The target was TatB from Ligilactobacillus, a subunit of a preprotein translocase. Its site comprised the N-terminal tail and adjoining helix, together with a β-strand near the C-terminus and the helix preceding it.

Target sequence: MGRTITEADLEEASLKAMNELIQQHQLADKQIAANILKVTKGTTGPSLDDLDQQLEDQQLLLLSMSTHNKNVEQLTEQVQALRKQREQLIQQEIDHDIKRSNLKNIQSFFQTYQGGLTKFDEKLVRLLIEKITIFKSKIEFTFKDGEVITIKA

Starting minibinder, 74 residues: MRAEVVRRRSGWWLVAVDYDPSDDPDAPVGATYYPLGPPDLSEEEMREELRAFLRRFPREFGDVPASDIEFRRN

In silico complex, binder last:
Amino acid sequence: MGRTITEADLEEASLKAMNELIQQHQLADKQIAANILKVTKGTTGPSLDDLDQQLEDQQLLLLSMSTHNKNVEQLTEQVQALRKQREQLIQQEIDHDIKRSNLKNIQSFFQTYQGGLTKFDEKLVRLLIEKITIFKSKIEFTFKDGEVITIKA
Amino acid sequence: MRAEVVRRRSGWWLVAVDYDPSDDPDAPVGATYYPLGPPDLSEEEMREELRAFLRRFPREFGDVPASDIEFRRN
């Protein structure tokens, strides 16, 4: 059992952290736009549709070859490799979608709350914060865009 | 690592306690709080969301299945 934090203290620290993030954004507008553009690039190689078509074609071929007792083991290995490649591409696309959404949410937050926050909003915590880490003398807020804000506590 | 899911006024949280105390004030010494979902979700709905959440943090939670994480009620 380590140090924990009361709900009221968590809410107060969260409000301070989000307001500090707003102030930092006002000083660094250009960098945030560049980060969004950078994250939205990165898909290379065959699309998921291309891999799904290849997998379907190989599975149909496998069924045909198995009825004629042919080189099924080699084709089975090829199908398994395509399935693994497809799974990796799906995970990559999920990761990219999450990053894009997080950066867009943070950009929208800055546009909406340029004047700062006066009260705690639990929707904003879920929208913006990835985790809150408790230290001996501080509370660290890790935001979903990778920014880290520290509140003395 | 010990982790549990708690429901608070501010929503559902995953609370992980796995940090050792140290003399370094910059070392983690307490719980880590992860926001999981809005407070109006049922425990069953939140358990489904927990499964998706754990896949996003493989370094921290690795192969820990959602069924191993205890839900605490207030």

All structures and outcomes described here were computed, and none was measured. Each candidate was built on the best design so far, the current lead, and compared with it. Residues belong to the binder unless marked as the target's.

The first candidate carried phenylalanine in place of Tyr33, lysine in place of Tyr34 and arginine in place of Pro38. It scored far below the starting design, and no reliable complex emerged. The Tyr33 hydroxyl had hydrogen-bonded to the backbone of target Ile5, while Tyr34 and Pro38 had rested against target Lys131 and Arg126. Placing positive charges beside those basic residues may have caused repulsion.

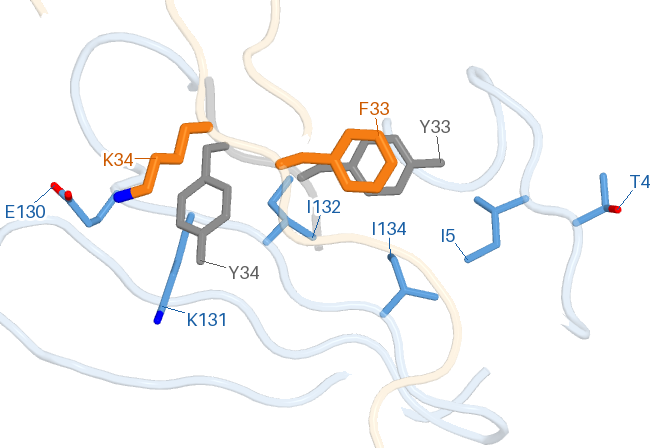
Phenylalanine for Tyr33 and lysine for Tyr34 near target Ile5 and Lys131, with old side chains gray, new ones orange and target residues blue. Only one of the repeated predictions is pictured each time, with dashes for its possible hydrogen bonds; the description keeps to bonds found in a majority of the models.

Asparagine in place of Ser22, glutamate in place of Ala31 and valine in place of Tyr33 left predicted binding about the same. Both strand positions kept their backbone pairing with target Ile134 and Ile132, although contacts with target Arg3 and Ile5 disappeared. That pairing evidently tolerated different side chains. The lead was retained.

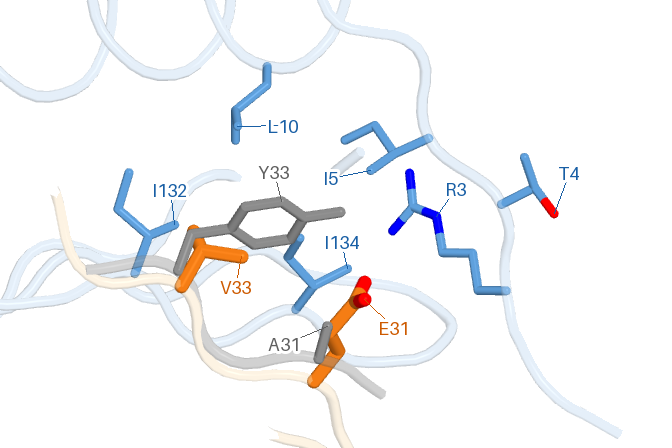
Valine for Tyr33 and glutamate for Ala31 near target Ile5, Ile132 and Ile134.

With arginine in place of Val17, isoleucine in place of Ala31 and serine in place of Pro38, the next candidate was predicted to bind better and became the current lead. Ile31 preserved the backbone bond to target Ile134 and lay against target Gly2 and Arg3, where alanine had offered only backbone bonding. Arg17 made no lasting contact and Ser38 merely grazed target Arg126, so added packing against the tail seemed the likeliest explanation.

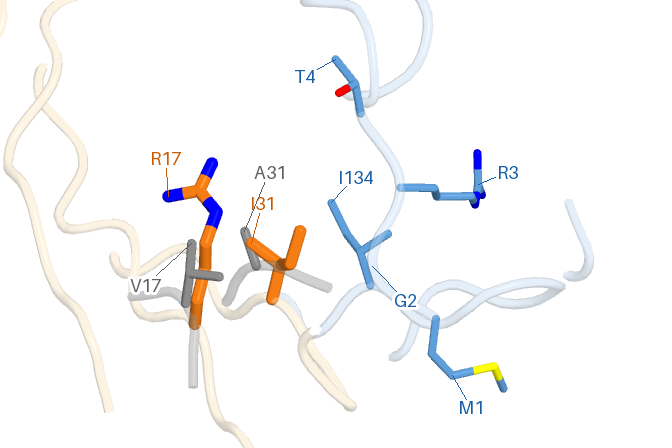
Isoleucine for Ala31 and arginine for Val17, with target Gly2, Arg3 and Ile134.

Methionine in place of Arg9, asparagine in place of Gly37 and lysine in place of Arg56 were predicted to diminish binding. Met9 spread over the target's N-terminal helix and Phe120, but could not keep arginine's salt bridge to target Glu11. That loss perhaps outweighed both the new packing and a backbone hydrogen bond from Asn37 to target Arg126.

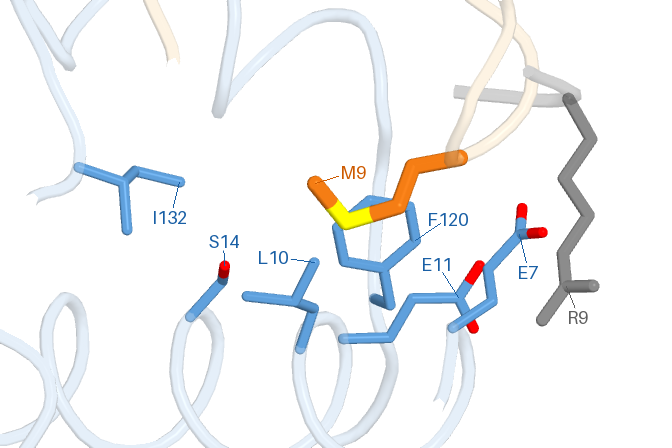
Methionine for Arg9 near target Glu7, Glu11 and Phe120, with the old binder superimposed on the new pose.

A candidate with proline in place of Arg9, aspartate in place of Tyr34 and alanine in place of Pro35 scored far below the lead and could not be placed dependably. It removed the charge paired with target Glu11, the aromatic ring beside target Lys131 and the proline against target Val125 and Arg126. Any of these losses could have contributed.

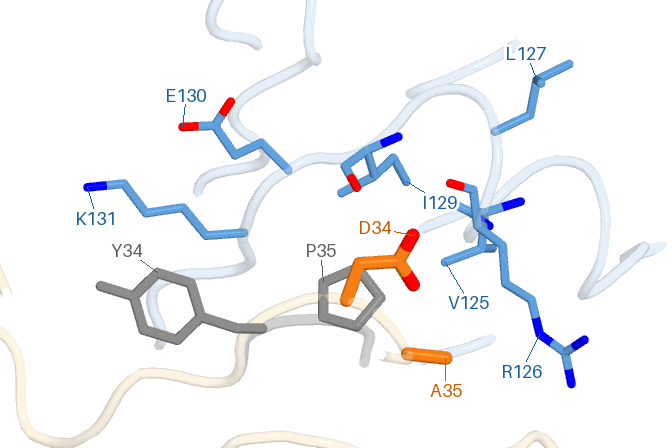
Aspartate for Tyr34 and alanine for Pro35 near target Val125, Arg126 and Lys131.

Arginine in place of Pro35, phenylalanine in place of Pro39 and asparagine in place of Arg56 were predicted to diminish binding sharply. Arg35 formed a salt bridge with target Glu122, but left target Val125 and brought its charge close to target Arg126. A compact nonpolar ring probably suited this spot better. Neither Phe39 nor Asn56 added a substantial contact.

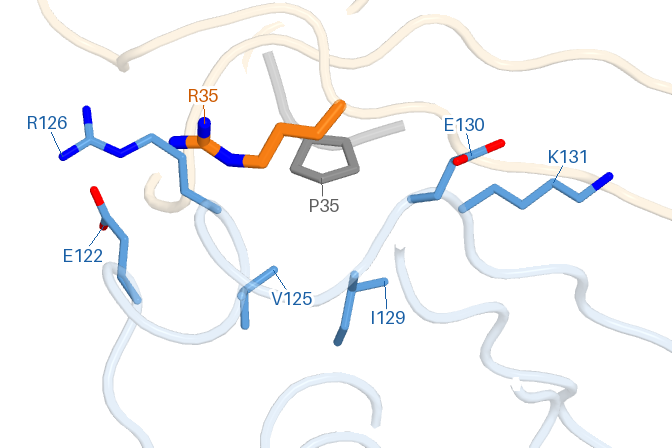
Arginine for Pro35 near target Glu122, Val125 and Arg126.

Methionine in place of Arg8, leucine in place of Ala27 and arginine in place of Pro65 were predicted to boost binding, and all were carried forward. Leu27 settled against target Met1, which alanine had hardly reached. Met8 maintained contact with target Glu7, and neighboring Arg9 gained packing against target Glu11. Since Arg65 lay outside the interface, a closer fit around the target's N-terminal region plausibly explained the gain.

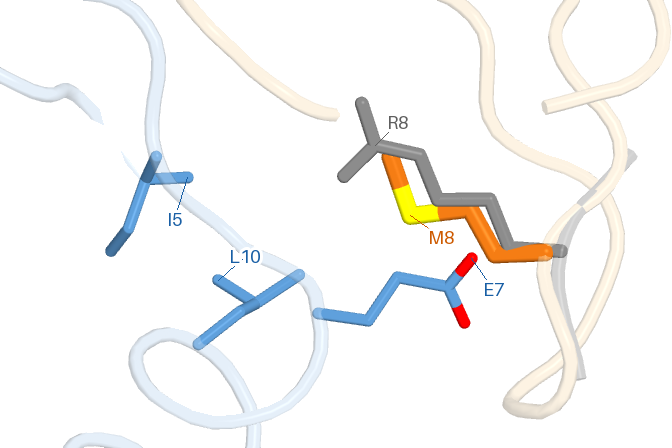
Methionine for Arg8 near target Ile5, Glu7 and Leu10.

With leucine in place of both Tyr33 and Tyr34, and glutamine in place of Asn74, the design was predicted to bind worse than the new lead. The leucines still met target Ile134 and Lys131, but position 33 no longer reached target Ile5, and Pro28 and Val29 lost their backbone bonds to target Gly2. The larger aromatic rings may have helped support the tail.

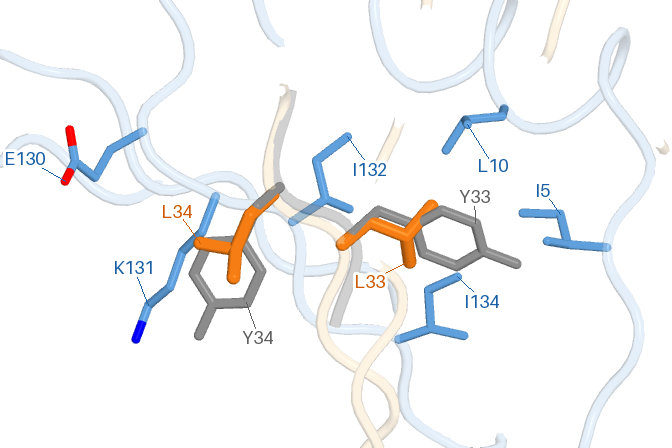
Leucine for Tyr33 and Tyr34 near target Ile5, Lys131 and Ile134.

Aspartate in place of Val29, tryptophan in place of Tyr34 and leucine in place of Glu49 scored about level with the lead and were not adopted. Trp34 lay along target Lys131 as tyrosine had, consistent with either ring suiting lysine's long side chain. Leu49 stayed clear of the target. The backbone bonds to target Gly2 vanished, suggesting that they were dispensable or their loss was offset.

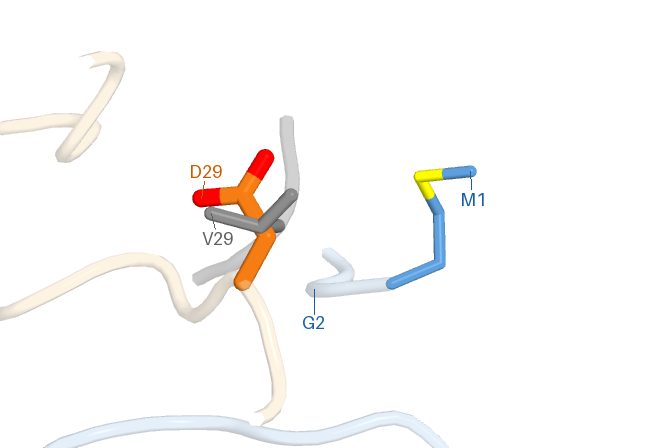
Aspartate for Val29 near target Met1 and Gly2.

Alanine in place of Met8, lysine in place of Arg17 and aspartate in place of Asn74 gave a candidate that scored below the lead. Ala8 scarcely reached target Glu7, and Arg9 lost its salt bridge and packing with target Glu11. Methionine may have helped position its neighbor, although faint contacts at positions 17 and 74 also disappeared.

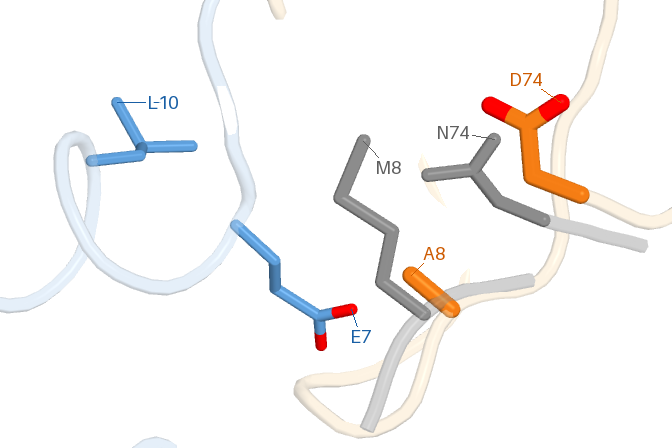
Alanine for Met8 and aspartate for Asn74, with target Glu7 and Leu10.

The candidate bearing aspartate in place of Arg9, phenylalanine in place of Arg17 and glycine in place of Asp24 was predicted to bind much worse. Arginine had formed salt bridges with target Glu7 and Glu11, whereas aspartate set a negative charge beside the former, and the binder shifted. Phe17 and Gly24 made no persistent contact, leaving charge reversal as the probable cause.

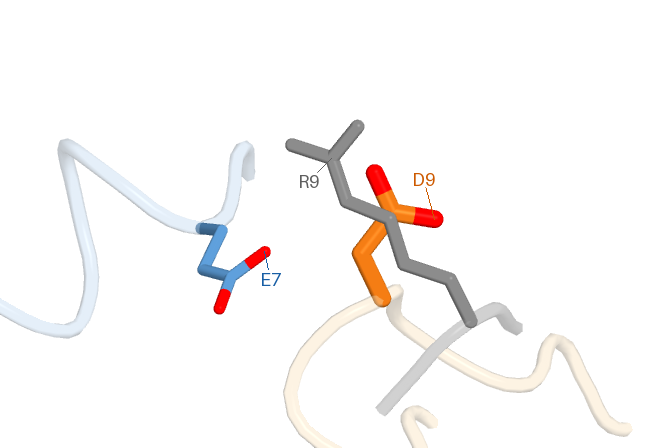
Aspartate for Arg9 near target Glu7, with the old binder superimposed on the new pose.

Isoleucine in place of Thr32, alanine in place of Pro39 and proline in place of Arg56 were predicted to diminish binding. Ile32 still touched target Lys131 but lacked the hydroxyl that had hydrogen-bonded to target Thr133, and Ala39 fell short of target Glu122. Proline might also have disturbed the binder's helix at position 56.

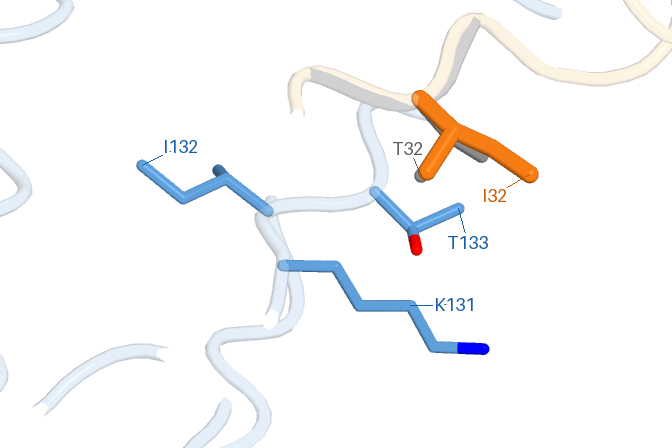
Isoleucine for Thr32 near target Lys131 and Thr133.

Combining phenylalanine in place of Met8 with alanine in place of both Ile31 and Ser38 produced a design that scored below the lead. Phe8 added contact with target Leu10, but Arg9 packed less against target Glu11. Ala31 kept its strand pairing while giving up packing with target Gly2 and Arg3, supporting the idea that bulk there was useful.

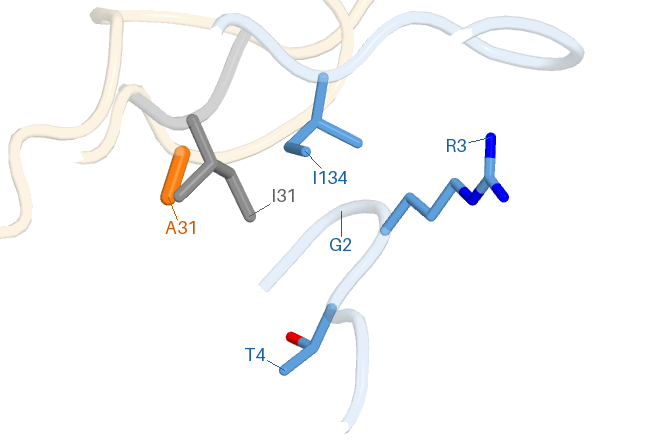
Alanine for Ile31 near target Gly2, Arg3 and Ile134.

With methionine in place of Arg9, threonine in place of Val29 and tyrosine in place of Arg56, the binder was predicted to bind worse. Met9 retained the backbone hydrogen bond to target Glu7 but lost the salt bridges to target Glu7 and Glu11. Thr29 bonded as valine had, and new packing between Tyr56 and target Ile94 apparently did not compensate for the missing charge.

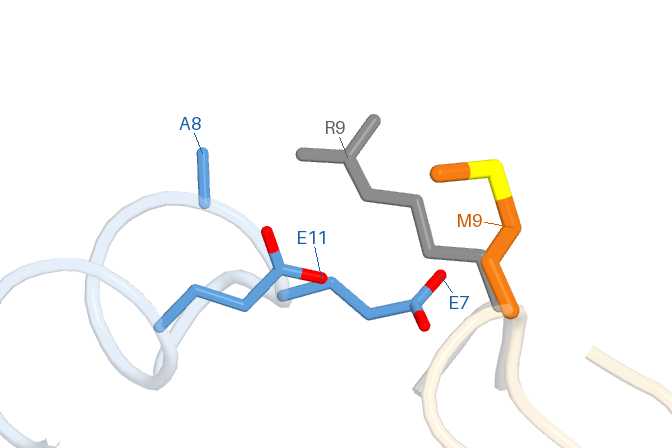
Methionine for Arg9 near target Glu7, Ala8 and Glu11.

Glutamate in place of Ser10, valine in place of Ile31 and serine in place of Asn74 scored below the lead. Glu10 brought a like charge near target Glu11, and Arg9 lost its salt bridge to target Glu7, which now hydrogen-bonded to Ser74. The shorter Val31 no longer leaned against target Gly2 and Arg3. Repulsion and reduced packing could both have mattered.

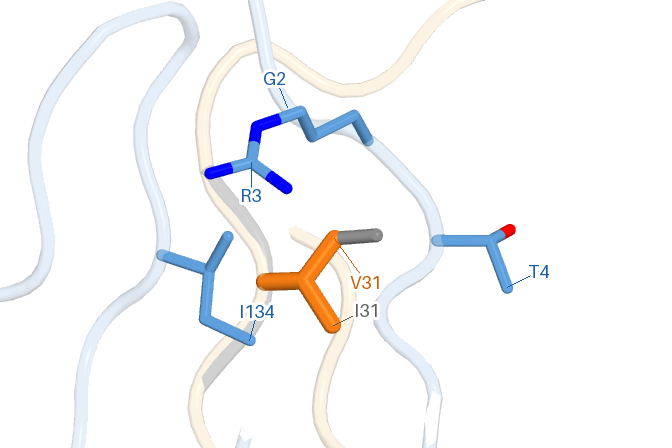
Valine for Ile31 near target Gly2, Arg3 and Ile134.

Isoleucine in place of Val29, with arginine in place of both Ile31 and Pro35, was predicted to diminish binding greatly. Ile29 moved from target Gly2 to target Ile134 and Phe135, and Arg31 gave up the packing against the tail. Arg35 reached target Glu122, Val125 and Glu130, yet again sat close to target Arg126. Its extra contacts seemingly could not offset that repulsion and the loosened tail.

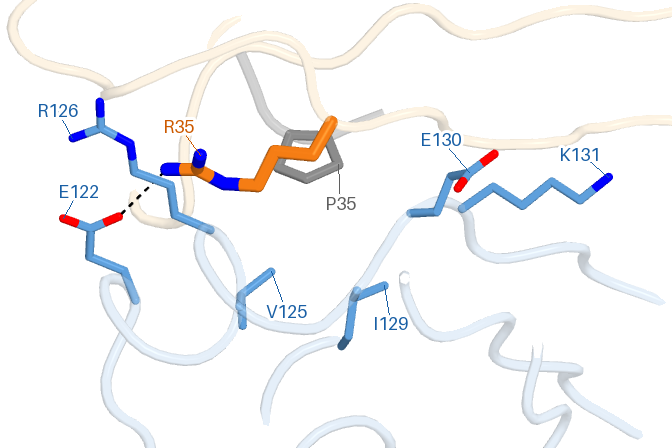
Arginine for Pro35 near target Glu122, Arg126 and Glu130.

The best design was therefore the seventh candidate, which differed from the start by Met8, Arg17, Leu27, Ile31, Ser38 and Arg65. It was predicted to bind better than the starting design, and its interface was modelled with confidence.

Final sequence: MRAEVVRMRSGWWLVARDYDPSDDPDLPVGITYYPLGSPDLSEEEMREELRAFLRRFPREFGDVRASDIEFRRN

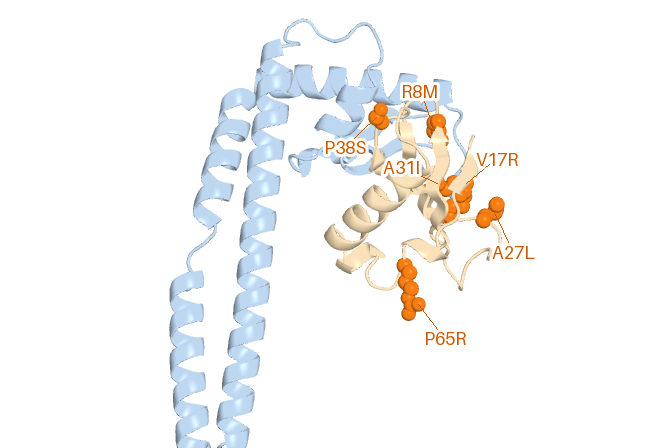
The final complex, with the target pale blue, the binder pale orange and side chains that differ from the start as orange spheres.

Overall, the predictions favored a binder strand paired through the backbone of positions 31 and 33 with target Ile134 and Ile132. Along it, they favored isoleucine at 31 against the target's tail, a hydroxyl at 32 for target Thr133, an aromatic ring at 34 beside target Lys131, and proline at 35 against target Val125 and Arg126. Tyr33 spanned target Ile5 and Ile134, although valine was tolerated in an earlier background. At the target's N-terminal end, they favored arginine at 9 for target Glu7 and Glu11, with flexible nonpolar side chains at 8 and 27. Trp13, never varied, covered target Leu10, Val125 and Ile132.

The predictions disfavored removing the positive charge at 9, acidic residues at 9 or 10, either charge at 34, arginine at 35 and side chains smaller than isoleucine at 31. Because substitutions always came in groups, each preference remained an inference, best supported where it recurred, at positions 9, 31 and 35.